Target, a DUF7668 domain-containing protein from Xylophilus (possibly a single domain of it): MPTPEDGVSQPVPSAWRPILAAVVDRFAVGDFGLAQSVAGVAPIPANLADDIRAIVELTGERLAPLPPEAWERASAEWYSDRWIVLVDLWTTSGPSDLVMAGRMDETAAGLQFTVEIVHTP

Starting binder, a nanobody: QVQLQESGGGLVQAGGSLRLSCAASGTIYRIYSMGWYRQAPGKEREFVAAIFSPLLILYADSVKGRFTISRDNAKNTVYLQMNSLKPEDTAVYYCAVRPLDSSTRLYVDYWGQGTQVTVSS

A model of the two together, with the target as the first chain:
């Protein structure tokens, strides 16, 4: 776990990146509800999955796997008692206006990521 | 590159209300989050509230139910409505904005100069 510091944006730790990339890989094949589960990722509620599907469909394109440059802009931010992670999303045509935001926790079983929203900030 | 202008601070009696504003200007590419922090004399700066979207808003426990953060994306302005103010809320309040700097493509944290809030008993 990185050192928490209020008001400081940090790069996403490299240990967290495979989990985040795996979520986006599922989204890239249209699995917004994680019907195929992802290790280290909490289930996505059906209503959130429907919301994510809808906003991605508005782009008119499919999401793509994260390119390496995604990590230059991704952030980890500490808010009192939790880490919020922000990851820009790409479509098959290149970068999009969409951002995935979620919470990263350390549990007894290891890291766990919870998707909170996908939105245009 | 980004300039922040806070306003709305002042002196108020306990139980009263204040509304803080912070307008961001300058070369702004994208804003991931906007928020408020505060620092009382002799204490460390602490998180108060942050807004990523209408669906992802965070508050420190000490202000939940009394403070409301909101954001006007068209104006790049964040607001903090502070109700039921207590002497313990006395502090300098700082606006924070986390934009992506288009020229460097690096995270930068921008902070306002601060606005004094004084709550008398």
């Amino acid at each position: 776990m990185p050192t928490p510091e209020d008001g400081v944006s940090q790069p996403v730790p490299s240990a967290w990146r495979p989990i985040l990339a795996a979520v986006v890989d599922r989204f890239a094949v249209g699995d917004f509800g994680l019907a195929q589960s992802v290790a280290g990722v909490a289930p996505i509620p059906a209503n959130l999955a429907d919301d994510i599907r809808a906003i991605v469909e508005l782009t008119g394109e499919r999401l793509a796997p994260l390119p390496p440059e995604a990590w230059e802009r991704a952030s980890a931010e500490w808010y009192s008692d939790r880490w919020i992670v922000l990851v820009d999303l790409w479509t098959t045509s290149g970068p999009s206006d969409l951002v995935m935001a979620g919470r990263m926790d350390e549990t007894a079983a290891g890291l766990q990521f919870t998707v909170e929203i996908v939105h245009t900030p | 590159q980004v300039q922040l202008q806070e306003s709305g601070g002042g002196l108020v009696q306990a139980g009263g209300s204040l509304r803080l504003s912070c307008a961001a200007s300058g070369t702004i590419y994208r804003i991931y989050s906007m928020g408020w922090y505060r620092q009382a004399p002799g204490k460390e700066r602490e998180f108060v509230a942050a807004i990523f979207s209408p669906l992802l808003i965070l508050y420190a426990d000490s202000v939940k139910g009394r403070f409301t953060i909101s954001r006007d994306n068209a104006k790049n302005t964040v607001y903090l409505q502070m109700n039921s103010l207590k002497p313990e809320d006395t502090a300098v309040y700082y606006c924070a904005v986390r934009p992506l700097d288009s020229s460097t493509r690096l995270y930068v944290d921008y902070w306002g100069q601060g606005t004094q809030v004084t709550v008398s008993s």

The site spans target strands bearing hydrophobic Y79, I84, L86, V99 and I117 among acidic E77, D88 and E116 and basic R82. Target loops add D6, G7, S9, D97 and P121, and a helix supplies R73. Numbering runs sequentially along each chain, not by an antibody scheme. All complexes here are modelled, and all outcomes are predicted rather than measured.

## Candidate 1

What does L56G/L58M do in the binder's CDR2?

The modelled interface deteriorates sharply. Binder L56 originally rests against target I117, and L58 against target Y79, R82 and I84. The mutant cannot be placed reliably, so lost hydrophobic contact is only a plausible cause. The starting sequence remains the working design.

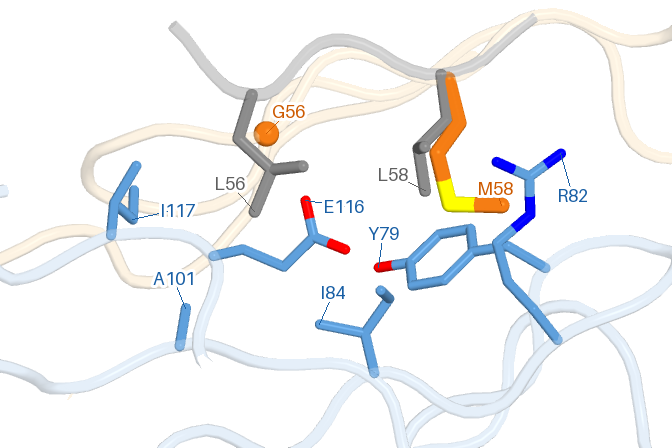
L56G/L58M laid onto the earlier pose near target Y79, I84 and I117, with old side chains gray, new ones orange and target residues blue. In every panel, a dashed line is a polar contact in that particular model; the description keeps to bonds found in a majority of the models.

## Candidate 2

How does I31M/S33R in CDR1 fare?

Predicted affinity increases, and this becomes the working design. Binder S33 only grazes target E77 and Y79, whereas arginine forms a salt bridge with E77 and a hydrogen bond to Y79. Its reach and charge probably explain the gain, since either residue at position 31 merely brushes target P121, though this pair alone cannot separate the effects.

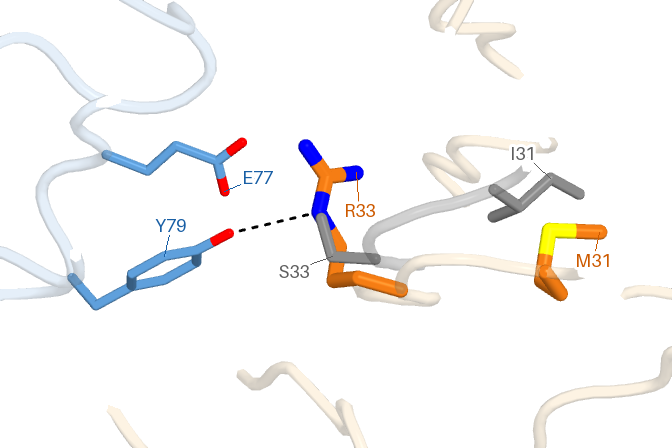
I31M/S33R with target E77 and Y79.

## Candidate 3

What follows from R98Y/Y107N in CDR3?

The candidate is expected to be a much weaker binder and is dropped. Binder R98 forms a salt bridge with target E77 and hydrogen bonds to S9 and S75, while binder Y107 hydrogen-bonds to target D88. No dependable binding geometry emerges after the change, leaving each mutation's share unclear.

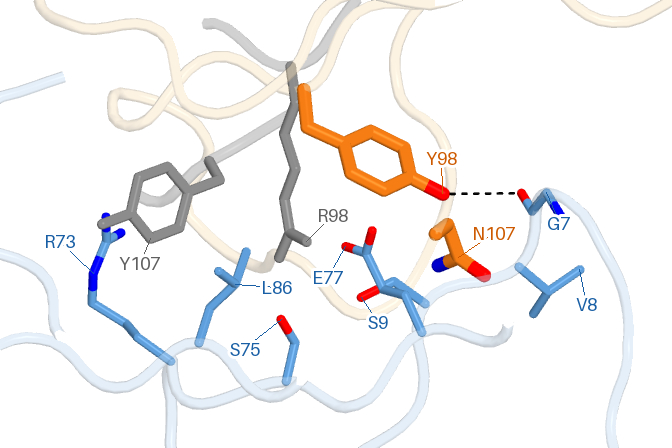
R98Y/Y107N near target S9, S75 and E77.

## Candidate 4

How does CDR1 respond to Y32N/R33Y?

The pair underperforms in silico. Binder Y32 lies against target L86, V99 and P121, of which asparagine keeps only L86. Tyrosine at 33 gives up the salt bridge to target E77 and scarcely reaches Y79. Lost hydrophobic coverage and lost charge may both contribute.

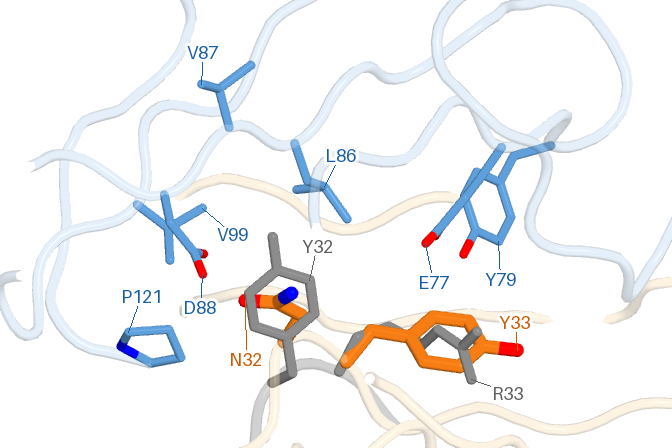
Y32N/R33Y with target E77, Y79, L86 and V99.

## Candidate 5

What is the effect of L58T alone?

It is expected to reduce affinity. In CDR2, leucine spans target Y79, R82 and I84, but the shorter, more polar threonine reaches only Y79. Binder F47 also loses its backbone hydrogen bond to target D6. Leucine's size and shape appear to suit this patch.

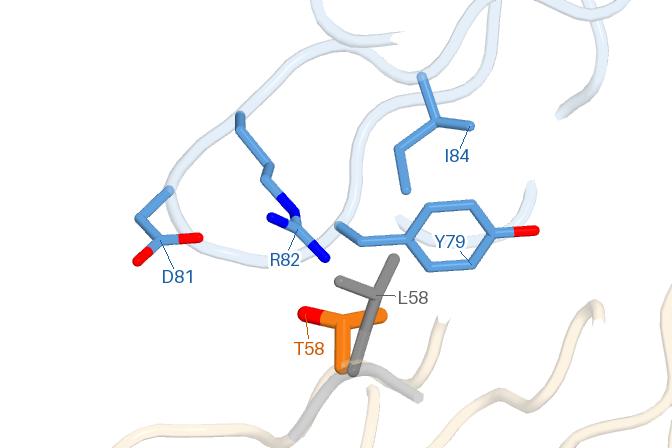
L58T beside target Y79, R82 and I84.

## Candidate 6

What happens with F52I in CDR2 and L106M in CDR3?

The modelled interface improves, and F52I/L106M joins the working design. Binder F52 contacts target Y79, I84 and L86, while isoleucine retains just L86. Position 106 has no lasting target contact before or after. The contacts do not explain the gain, and neither mutation can be credited alone.

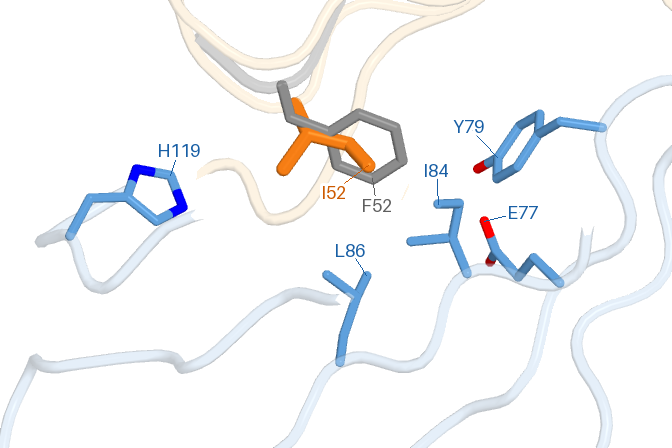
F52I among target Y79, I84 and L86.

## Candidate 7

Where does I52M/Y107F take predicted affinity?

It decreases. Methionine at 52 adds target Y79 and I84 to the L86 contact. Phenylalanine at 107, lacking tyrosine's hydroxyl, loses the hydrogen bond to target D88 and moves from R73 and D88 to target S9, Q10, P11, A74 and S75. Binder Y29 also loses its hydrogen bond to target D97. The broader contact may not repay these polar losses.

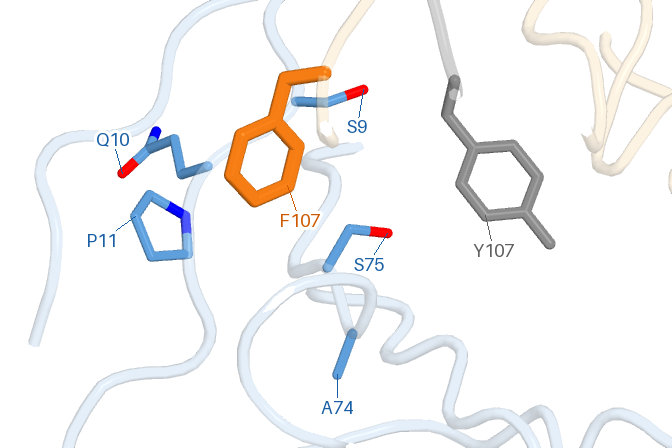
Y107F near target S9, P11 and S75, with the old binder laid onto the new pose.

## Candidate 8

How does L56R/Y107L compare with the working design?

It underperforms badly in silico and docks differently. Binder position 56 leaves target E116 for a salt bridge with D88, close to the like-charged target R73. Position 107 leaves target R73 and D88 for I117. The new salt bridge thus belongs to a rearranged interface and apparently cannot make up for the old one.

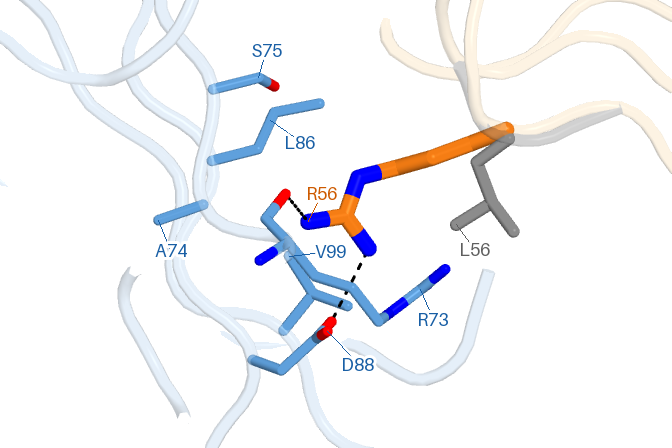
L56R near target R73, L86 and D88, with the old binder laid onto the new pose.

## Candidate 9

What does the larger side chain of A50L bring to CDR2?

The candidate is expected to be a weaker binder. Both alanine and leucine touch target Y79, but binder S53 loses contact with target H119, and binder R30 nears the positive target R73 while gaining a hydrogen bond to the D97 backbone. The bulk may shift the binder, although the contacts give no clear cause.

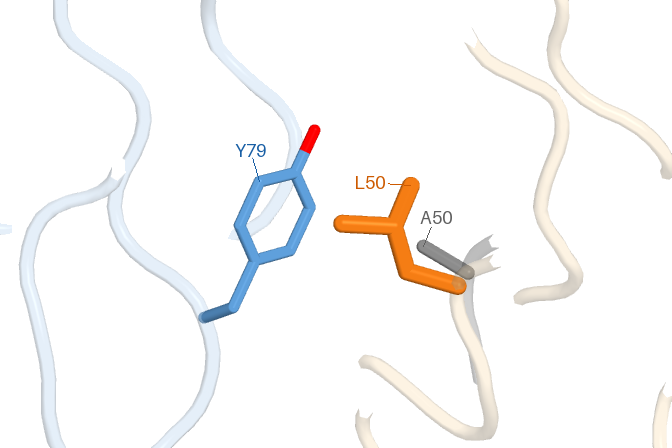
A50L beside target Y79.

## Candidate 10

What comes of Y32Q/D109T?

The modelled interface deteriorates. Glutamine at 32 leaves target L86 and V99 for P121. In CDR3, threonine at 109 removes a negative charge near target E77 but also a hydrogen bond to target S9. As with asparagine, an amide at 32 seems poorly matched to the hydrophobic patch, though neither is tested alone.

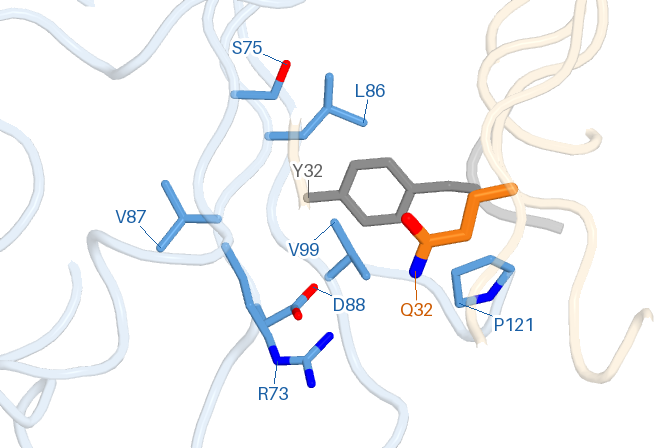
Y32Q with target L86, V99 and P121.

## Candidate 11

How do two earlier mutations behave together as A50L/R98Y?

Predicted affinity is about unchanged, and the working design stays. Position 50 still meets target Y79. Tyrosine at 98 loses the salt bridge to target E77, but keeps the hydrogen bond to S9 and lies against S9 and S75. Since A50L alone underperforms, R98Y seems to compensate, suggesting that this salt bridge is dispensable.

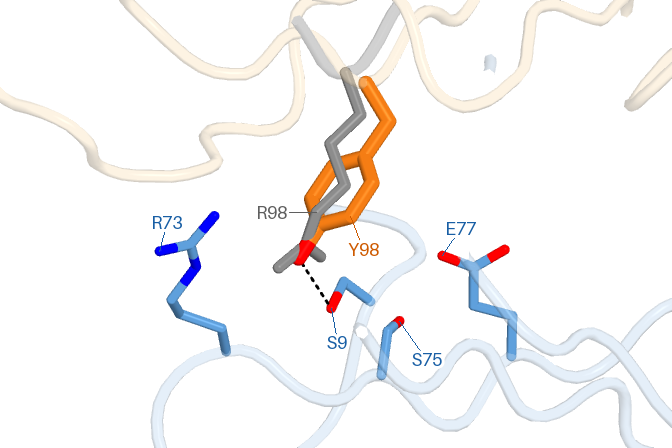
R98Y with target S9, S75 and E77.

## Candidate 12

What does R33F do by itself?

It is expected to reduce affinity greatly, and the binder finds no convincing placement. Phenylalanine can supply neither arginine's salt bridge to target E77 nor its hydrogen bond to target Y79. This single mutation is the clearest sign that binder R33 anchors the interface.

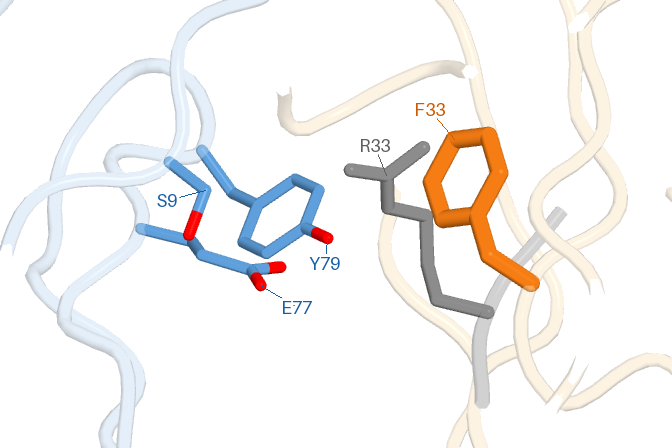
R33F near target S9, E77 and Y79.

## Candidate 13

How does the interface take L58I/R98N?

It deteriorates in the model. Isoleucine at 58 keeps target Y79 but trades R82 for I84. Asparagine at 98 keeps the hydrogen bond to target S9 without the E77 salt bridge. Binder Y29 and Y32 also lose hydrogen bonds. Given the tolerance for R98Y alongside A50L, the altered branching at 58 is a reasonable but unproven suspect.

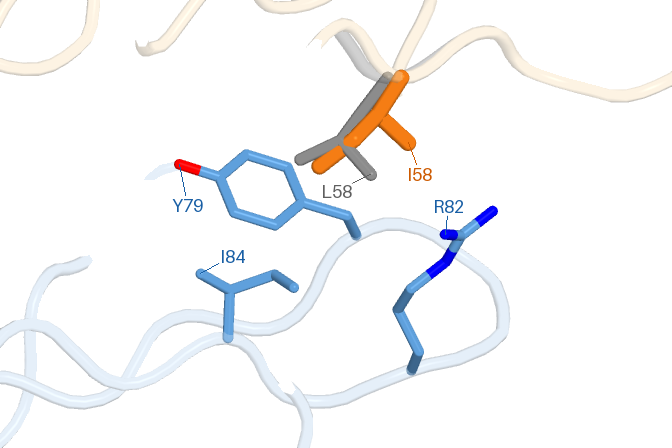
L58I beside target Y79, R82 and I84.

## Candidate 14

What results from L56N/L58G?

Predicted affinity decreases steeply. In the working design, binder L56 touches target E116, and L58 touches target Y79 and R82. The mutant's position is too uncertain to assign contacts. Removing both leucines probably strips CDR2 of useful nonpolar surface, and glycine may also loosen its backbone.

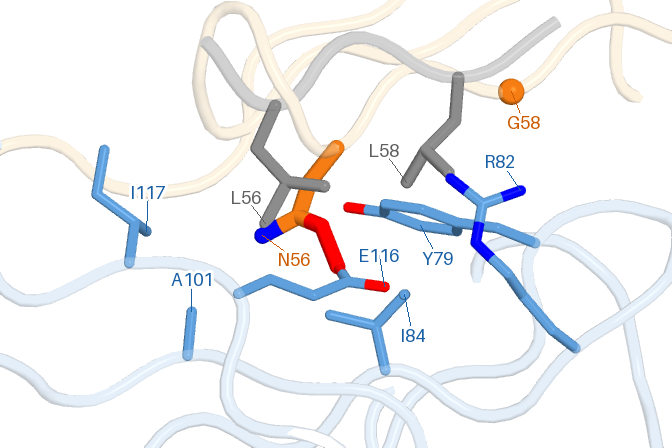
L56N/L58G near target Y79, R82 and E116.

## Candidate 15

Where does Y29T/L58H stand?

It underperforms in silico by a wide margin. Threonine at 29 loses tyrosine's hydrogen bond and contact with target D97. Histidine at 58 meets target Y79 and I84 instead of Y79 and R82, and binder R33 loses its hydrogen bond to Y79. Either the shorter CDR1 side chain or the more polar CDR2 one could be responsible.

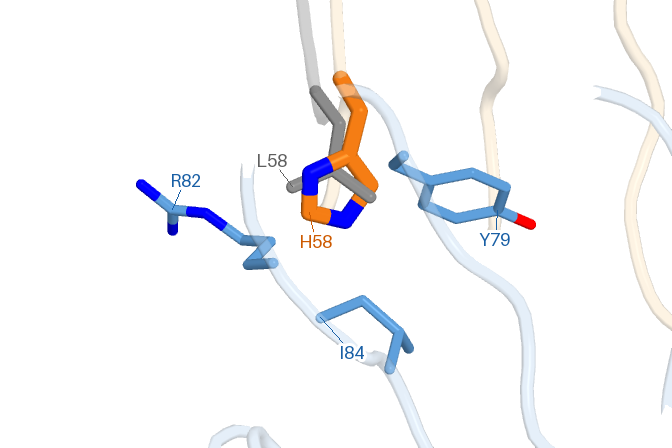
L58H with target Y79, R82 and I84.

## Candidate 16

What does Y32L/R98K change?

The pair is expected to enhance affinity and enters the working design. Leucine at 32 gives up a hydrogen bond to the backbone of target L86 but, unlike asparagine or glutamine, still covers L86 and V99. Lysine at 98 keeps the hydrogen bond to target S9 without the E77 salt bridge. These retained contacts may explain why the pair is tolerated, but not why it gains.

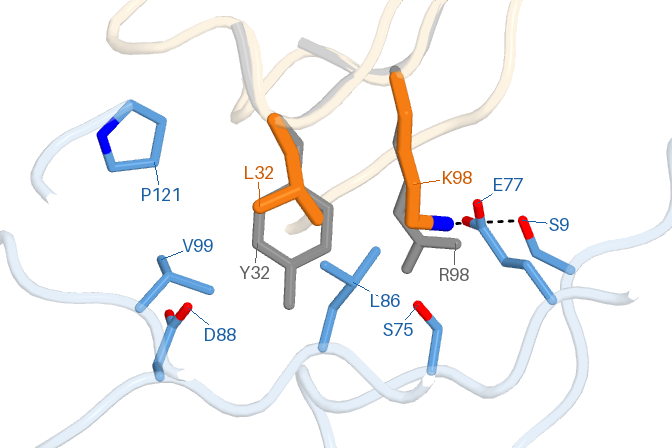
Y32L/R98K with target S9, E77, L86 and V99.

## Candidate 17

What happens when M31I restores the starting residue?

The candidate outperforms the working design in silico and replaces it. Either side chain only skims target P121, while binder L58 regains contact with target I84, so the effect may be indirect. The result also supports S33R as the useful half of I31M/S33R.

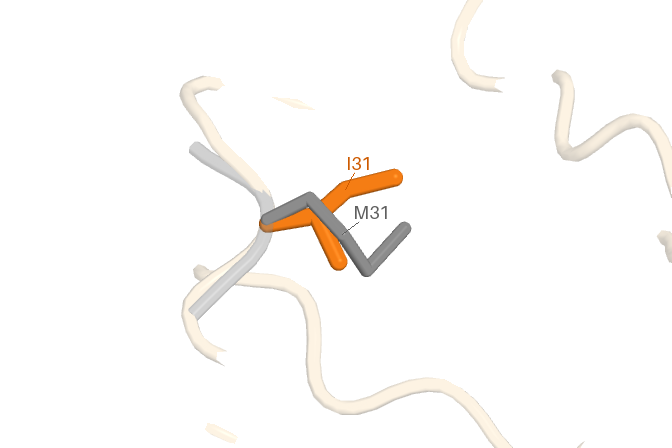
M31I, with no target residue close enough to be drawn.

## The resulting design

The best design overall carries Y32L/S33R/F52I/R98K/L106M and is expected to be a far stronger binder than the start, with a confidently modelled interface.

Its sequence: QVQLQESGGGLVQAGGSLRLSCAASGTIYRILRMGWYRQAPGKEREFVAAIISPLLILYADSVKGRFTISRDNAKNTVYLQMNSLKPEDTAVYYCAVKPLDSSTRMYVDYWGQGTQVTVSS

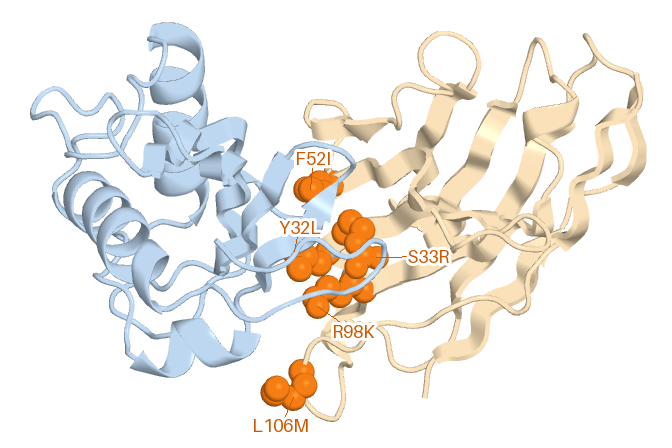
The whole final complex, with the target pale blue, the binder pale orange and side chains that differ from the start as orange spheres.

The predictions most clearly favor arginine at binder position 33, reaching target E77 and Y79, and leucine at 58, against target Y79, R82 and I84. Single mutations support both, along with isoleucine at 31 and a small alanine at 50.

Evidence from paired mutations is less direct. It favors aliphatic side chains at binder positions 32 and 52 over target L86, leucine at 56 beside target E116, and tyrosines at 29 and 107 that hydrogen-bond to target D97 and D88. Lysine serves at 98, where a salt bridge appears optional. Binder framework residues Y37, F47 and W111 contact the target's D6–G7 loop but go untested.

The predictions disfavor aromatic replacements for binder R33, amides at 32, loss of either hydrogen-bonding tyrosine, and every tested departure from L58, even to isoleucine. On this target they favor well-fitted hydrophobic side chains beside specific polar partners for its acidic residues, and extra contact alone does not reliably help.